The one aromatic side chain in this binding site is a phenylalanine, set in a surface made mostly of proline, alanine, leucine and valine. The site belongs to FliW, a flagellar assembly protein, here from Aciditerrimonas ferrireducens. Every structure and every effect on binding described here is inferred by computation, not observed, and whether any of these designs binds in reality is unknown.

Target sequence: MPTVITPLARTGSPLAPGEPPAPPDAGGAGALAEVGIPPVLHFEHGLPGFPEARAFALEPLGPALAPFARLQSLDQPGLGFTVVPPGLLFPDYRVEVDEDWASRLGLRAAEDAEVLVLVTLRPGQAPTANLLGPLVVHRRTGQAGQVVQLDSGYGVAEPLVGASA

Starting binder, 64 residues: SLFETDSEIVKKNEKKLLKLVEKNGLPEKEGVFKPYPIESEDKDFWLLRVWLIDGKYKVTAGKL

The predicted pose of the binder on its target:
């Protein structure tokens, strides 16, 4: 039976209108750590196209941009991705993790995992998320993998706000 | 206008935001926001966040 993960829909410490920004956290991840996503993620076999990039820092983009973050390679300078926990943007999105992936990530229940999705910001195109290939993260160890959602109907370039008519 | 804001980015993109809100809705609880990532005319990307505060819709912008 596959494990079904309901992605995080909380933002951590968002900056409300008129609120002064908090000082940067000295320890790193800030708002994402407050909602249970570790500040360093470990991809045992890297990401597709980047097999040597295995350790990534997960750096929030600041309280004004919560819950968006940068996934920054610790192995390859200049390699990084914009990511977001998808639950606020895609409230019906569900992630299936088969037994092989669950074993590889050390997941014993859905509650052990959280989800991030890769965001594409390309000039002249609406911002999109890769819902076909979510990043599944173990909440305690930071072990992670890009888990393709086979036969799901999800796309690699889903608009972040509303489908185009 | 429906949205209260101190942000020039929000003002410049109000028509785009209204179209997105028509499809994706407004926050329904006090102190909660809905995120609206957009591309501005300058090809920069912004996160617009629409808040419900004191019965009014207030909008902030952060540069992605």

The phenylalanine is the target's Phe68. In the starting model it lies beside Leu65, and the binder covers both with Leu47 and Leu64. Elsewhere, the binder's Trp51 rests on a target loop running from Pro14 to Pro17, its Pro37 meets Leu89, Pro127, Leu160 and Val161, and its Arg49 hydrogen-bonds to the target's backbone at Leu15, Pro63 and Ala64. Few charged target residues take part, so the binder meets a surface that is largely greasy, with exposed backbone as its main polar feature. The starting design is the first parent.

## Trial 1: leucine 47 to asparagine and arginine 49 to isoleucine

With both replacements in strand 2, computed binding goes down sharply, and the parent stays. In the parent, Leu47 packs against the target's Leu65 and Phe68, while Arg49 lies on Ala64 and hydrogen-bonds to the loop backbone. In the variant, neither new residue has a reliable placement. Asparagine is probably too polar for the greasy pair, and isoleucine cannot replace arginine's side-chain hydrogen bonds, but the trial does not separate the two effects.

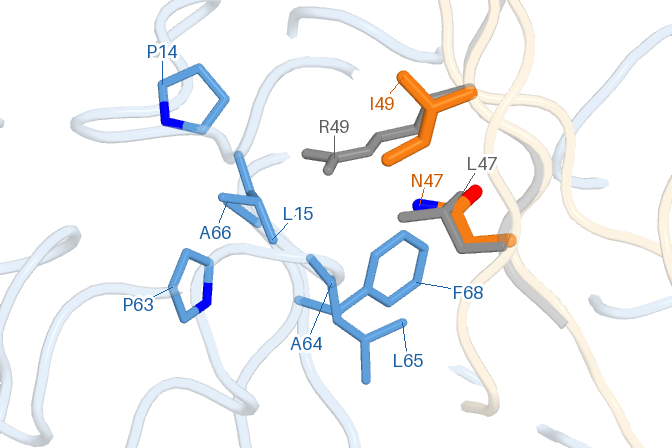
Leucine 47 to asparagine and arginine 49 to isoleucine, with the old side chains gray, the new ones orange and target residues including Leu65, Phe68 and Ala64 blue; the variant is laid onto the earlier pose. Here and below, any dashes link polar atoms that lie close in one sampled model; a bond that most other predictions lack is treated as absent in the text.

## Trial 2: lysine 63 to threonine

Predicted affinity is far lower with this replacement in strand 3, so lysine remains. Lys63 only grazes the target's Leu65 in the parent, and the model gives Thr63 no dependable position. Threonine is shorter and uncharged, yet so slight a contact does not explain so large a loss.

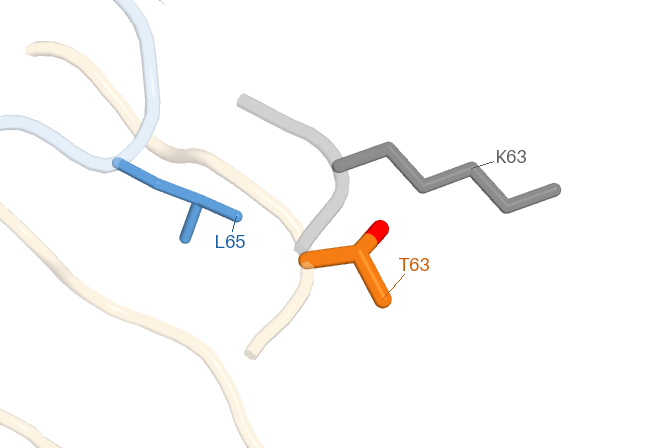
Lysine 63 to threonine, shown with the target's Leu65.

## Trial 3: tyrosine 36 to tryptophan

The modelled interface is essentially unchanged by this replacement in strand 1, and the parent is retained. Both aromatic residues pack against the target's Val161, which may be why the exchange costs little. Around them, the binder's Leu64 gains a contact with Leu121, while Pro37 loses its contacts with Leu89 and Val161.

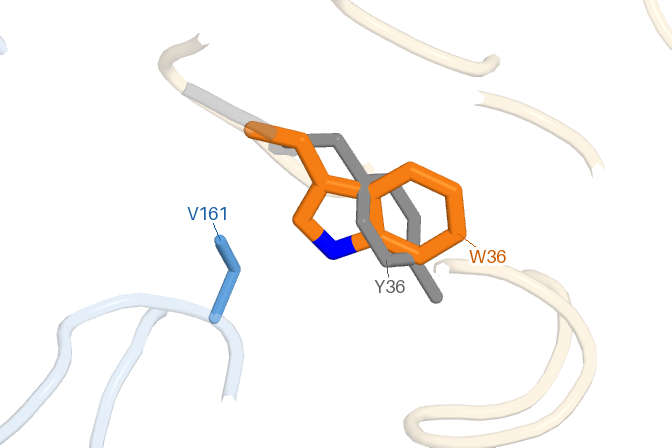
Tyrosine 36 to tryptophan, beside the target's Val161.

## Trial 4: proline 35 to aspartate

The modelled interface deteriorates greatly, and proline 35 is kept. In the parent, Pro35 packs on the target's Leu89, a wholly greasy partner. Asp35 has no trustworthy placement there. The likely reason is its negative charge, which gains nothing from a leucine.

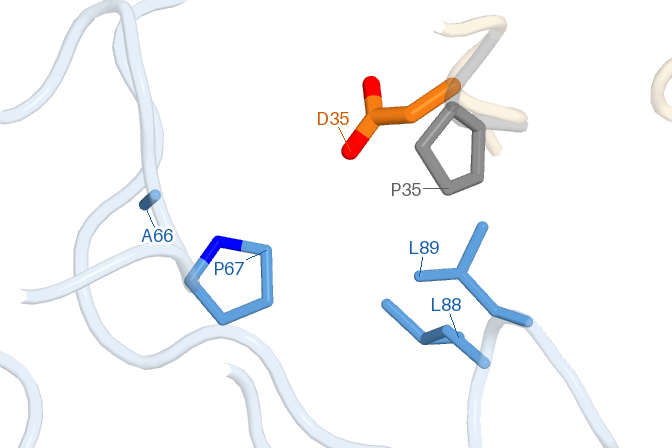
Proline 35 to aspartate, near the target's Pro67, Leu88 and Leu89, with the variant laid onto the earlier pose.

## Trial 5: lysine 63 to phenylalanine

Position 63 now receives a large aromatic residue, and computed binding again falls a long way. The parent keeps its lysine. As with threonine, the modelled position of the new side chain cannot be relied on. A small polar residue and a bulky greasy one both fail in the predictions; what they share is the loss of lysine's positive charge. That charge may matter, but the parent's faint touch on the target's Leu65 does not show how.

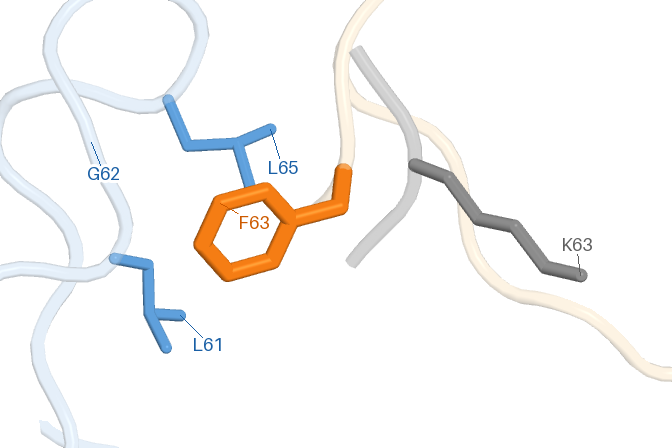
Lysine 63 to phenylalanine, near the target's Leu61, Gly62 and Leu65, with the variant laid onto the earlier pose.

## Trial 6: lysine 23 to tryptophan and tyrosine 36 to lysine

Together, these replacements make predicted affinity much lower, and neither is carried forward. Lys23, in helix 1, barely reaches the target's Ala165, whereas Tyr36 packs on Val161. Neither Trp23 nor Lys36 settles into a credible position. Exchanging an aromatic ring for a charged chain beside valine is a plausible cause, given that tryptophan was tolerated at position 36, but the change at position 23 could also contribute.

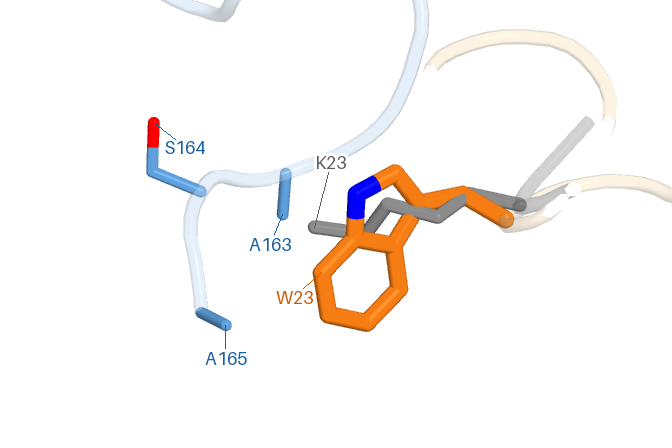
Lysine 23 to tryptophan, near the target's Ala163, Ser164 and Ala165, with the variant laid onto the earlier pose.

## Trial 7: leucine 64 to lysine

This replacement at the binder's last residue sends computed binding down by a large margin, so the parent does not change. Leu64 packs on the target's Leu65 and Phe68, sharing that greasy patch with the binder's Leu47. Lys64 has no firm modelled position. Its charge is probably poorly suited to such neighbors.

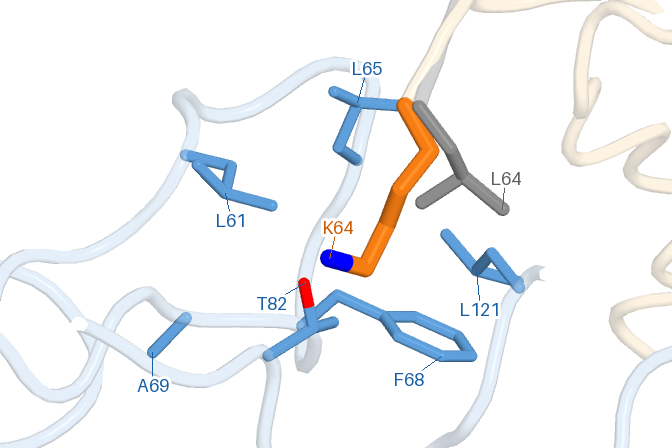
Leucine 64 to lysine, among target residues including Leu65, Phe68 and Leu121, with the variant laid onto the earlier pose.

## Trial 8: leucine 47 to proline

For this single replacement in strand 2, the modelled interface is far poorer, and leucine 47 stays. The parent's leucine rests on the target's Leu65 and Phe68; the model cannot place Pro47 with any assurance. Proline is not polar, so greasiness alone does not seem to be enough here. Its smaller, rigid side chain may fill the space less well than leucine does.

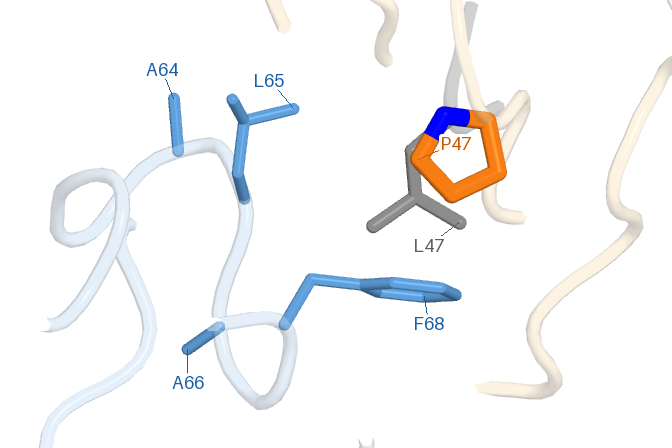
Leucine 47 to proline, near the target's Leu65 and Phe68, with the variant laid onto the earlier pose.

## Trial 9: isoleucine 38 to glutamate

Predicted affinity drops heavily, and the replacement is not kept. Ile38, in strand 1, has only a marginal contact with the target's Pro127, and Glu38 finds no clear place in the model. A negative charge suits proline less well than a greasy side chain does, but the lost contact looks too small to account for the whole effect.

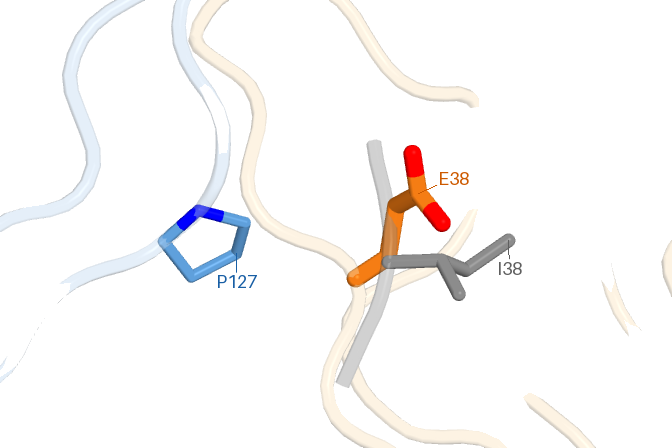
Isoleucine 38 to glutamate, near the target's Pro127, with the variant laid onto the earlier pose.

## Trial 10: proline 37 to isoleucine

Computed binding goes up by a large margin, and the variant becomes the new parent. Pro37 packs on the target's Leu89, Pro127, Leu160 and Val161. Ile37 keeps the contacts with Leu89, Leu160 and Val161, exchanges Pro127 for Phe68, and forms a backbone-to-backbone hydrogen bond with Gly162. The larger aliphatic side chain probably suits this greasy pocket. The binder also shifts on the target: Leu20 now meets Gly162, Asn24 meets Ser164 and Phe33 meets Pro67, while the hydrogen bond from Glu39 to the backbone of Gly124 disappears.

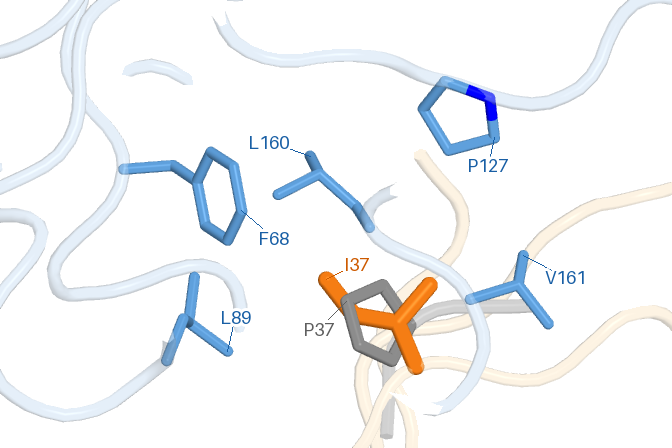
Proline 37 to isoleucine, with the target's Phe68, Leu89, Pro127, Leu160 and Val161.

## Trial 11: glutamate 30 to arginine

The modelled interface deteriorates, though less severely than in the worst cases above, and Glu30 is kept. In the parent this loop residue only brushes the target's Pro14 and Leu15; Arg30 has no lasting contact at all. Elsewhere, the binder's Arg49 gains a hydrogen bond to the backbone of Pro63. The contacts therefore do not explain the loss.

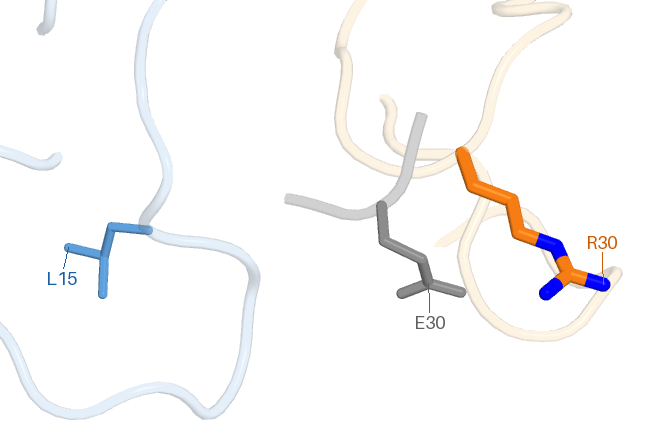
Glutamate 30 to arginine, near the target's Leu15.

## Trial 12: proline 35 to methionine and phenylalanine 45 to tyrosine

Predicted affinity is higher with these two replacements, and both pass into the new parent. Met35 retains the contacts of Pro35 with the target's Leu88 and Leu89 and adds Pro67. Tyr45 packs on Gln125, Ala126, Pro127 and Val161, exactly as Phe45 does. Methionine's longer greasy side chain may account for the added contact, but the gain cannot be assigned to either replacement alone.

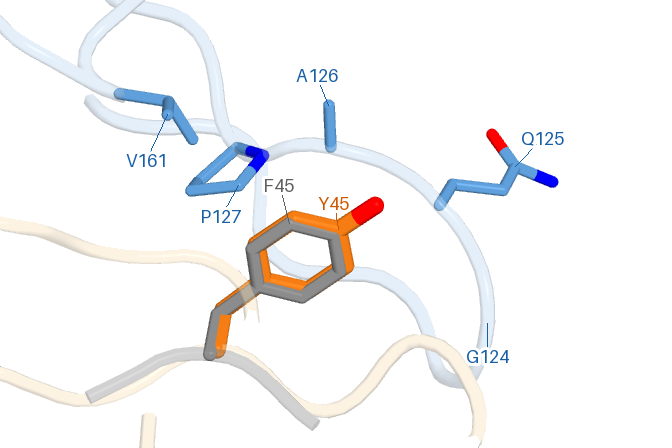
Phenylalanine 45 to tyrosine, with the target's Gln125, Ala126, Pro127 and Val161.

## Trial 13: valine 32 to glutamate

There is no clear change in computed binding, and the parent keeps Val32. The valine packs on the target's Thr11, Gly12 and Pro14, whereas Glu32 hardly meets Thr11. At the same time, the binder's Trp51 gains contacts with Leu15 and Pro17, and Thr60 gains one with Pro17. These gains may offset the loss at the edge of the interface.

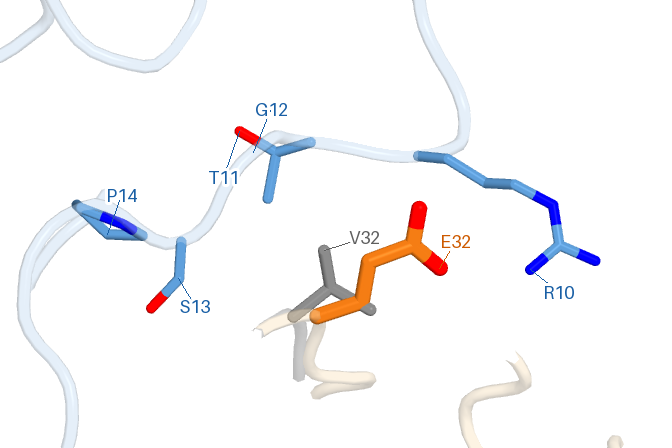
Valine 32 to glutamate, near target residues including Thr11, Gly12 and Pro14.

## Trial 14: isoleucine 37 to proline

Returning proline to position 37 in the current parent makes the modelled interface far worse, and isoleucine stays. Ile37 packs on the target's Phe68, Leu89, Leu160 and Val161 and shares a backbone hydrogen bond with Gly162. With Pro37 the binder adopts a different pose, in which this residue meets Leu121, Arg122 and Pro127 and bonds to the backbone of Gly124 instead. Proline's smaller side chain may hold the greasy pocket less well.

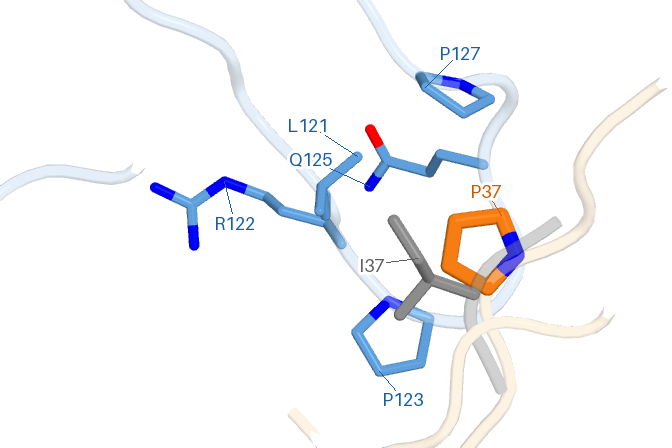
Isoleucine 37 to proline, near target residues including Leu121, Arg122 and Pro127, with the old binder laid onto the new pose.

## Trial 15: tryptophan 51 to phenylalanine

The modelled interface improves, and phenylalanine 51 enters the new parent. In the preceding parent, Trp51 packs on the target's Pro24. Phe51 packs on Pro17 instead, and the binder's Thr60 gains a contact with the same proline. The smaller aromatic ring may fit more easily beside this loop while remaining greasy enough for proline.

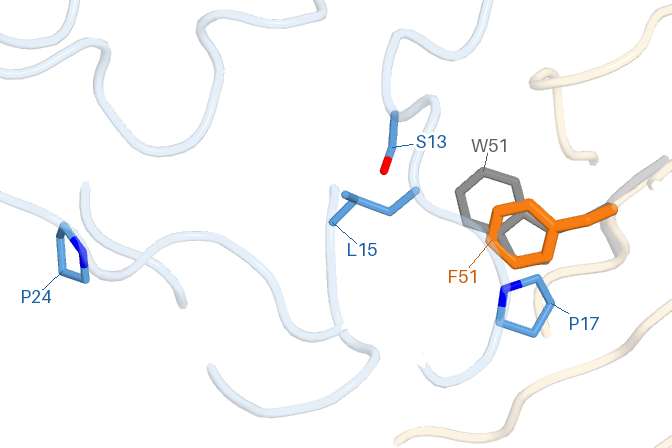
Tryptophan 51 to phenylalanine, with the target's Ser13, Leu15, Pro17 and Pro24.

## Trial 16: phenylalanine 33 to methionine

Predicted affinity is about level with the parent's, so Phe33 is retained. The phenylalanine packs on the target's Thr11 and Pro67; Met33 packs on Pro14. The binder's Arg49 also gains a hydrogen bond to the backbone of Ala64. Both side chains are large and greasy, which may be why the exchange matters little.

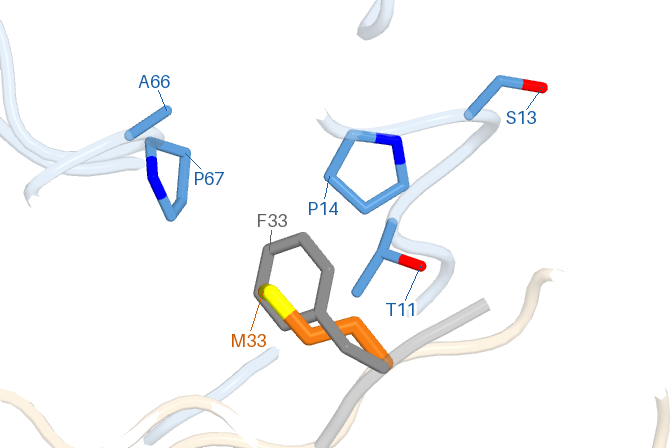
Phenylalanine 33 to methionine, near target residues including Thr11, Pro14 and Pro67.

## Trial 17: threonine 60 to aspartate

Computed binding falls steeply, and threonine 60 remains. Thr60 packs on the target's Pro17, but Asp60 leaves it and only skims Ala64. More distant contacts vanish too: Leu20 with Gly162, the Lys34 side-chain hydrogen bond to the backbone of Ala165, and the Met35 backbone hydrogen bond to Ser164. Aspartate's charge is probably ill suited to the proline; why the far contacts go is not evident.

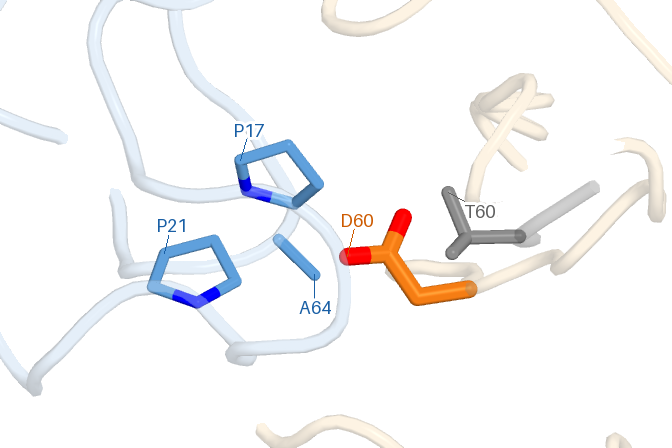
Threonine 60 to aspartate, near the target's Pro17, Pro21 and Ala64.

## The final design and what the target favors

The best design overall is the parent established in trial 15. It carries methionine 35, isoleucine 37, tyrosine 45 and phenylalanine 51, and its predicted affinity is far higher than that of the start.

Final binder: SLFETDSEIVKKNEKKLLKLVEKNGLPEKEGVFKMYIIESEDKDYWLLRVFLIDGKYKVTAGKL

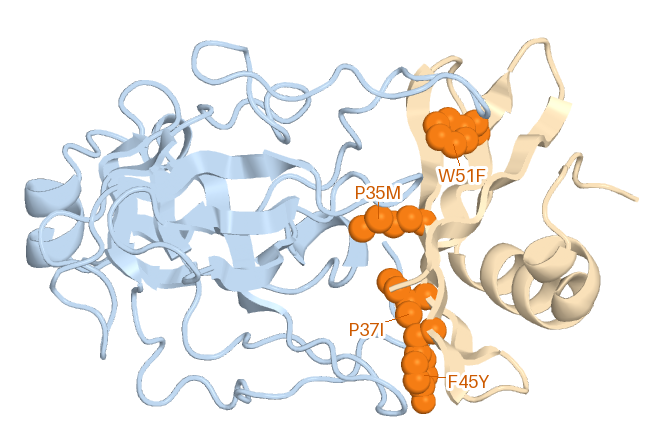
The whole final complex, with the target pale blue, the binder pale orange and the side chains that differ from the start shown as orange spheres.

The predictions favor a binder that meets this site with well-fitted greasy side chains. Position 37 gives the clearest lesson: isoleucine, set among the target's Phe68, Leu89, Leu160 and Val161, is strongly preferred to proline in two different parents. Leucine is favored at positions 47 and 64, where it covers Leu65 and Phe68. Proline at 47 and lysine at 64 are each predicted to be costly, and asparagine at 47 fares badly alongside a second change.

Beside Leu88 and Leu89, position 35 favors a greasy residue over aspartate. Methionine there and tyrosine at 45 are supported only as a pair. Near Pro17, phenylalanine is preferred to tryptophan at position 51, and threonine to aspartate at position 60. Position 36 accepts tyrosine or tryptophan against Val161; lysine there is doubtful, having been tried only with another change.

Polar groups still have a place where they reach the target's backbone, as Arg49 and Lys34 do in the final model. Keeping Arg49 is prudent, although its loss was never tested alone. Lys63, Ile38 and Glu30 are also best left as they are, for reasons the contacts do not reveal. Positions 32 and 33 appear more forgiving. Above all, the predictions advise against placing a charge on the greasy core of the site, or a proline at position 37 or 47.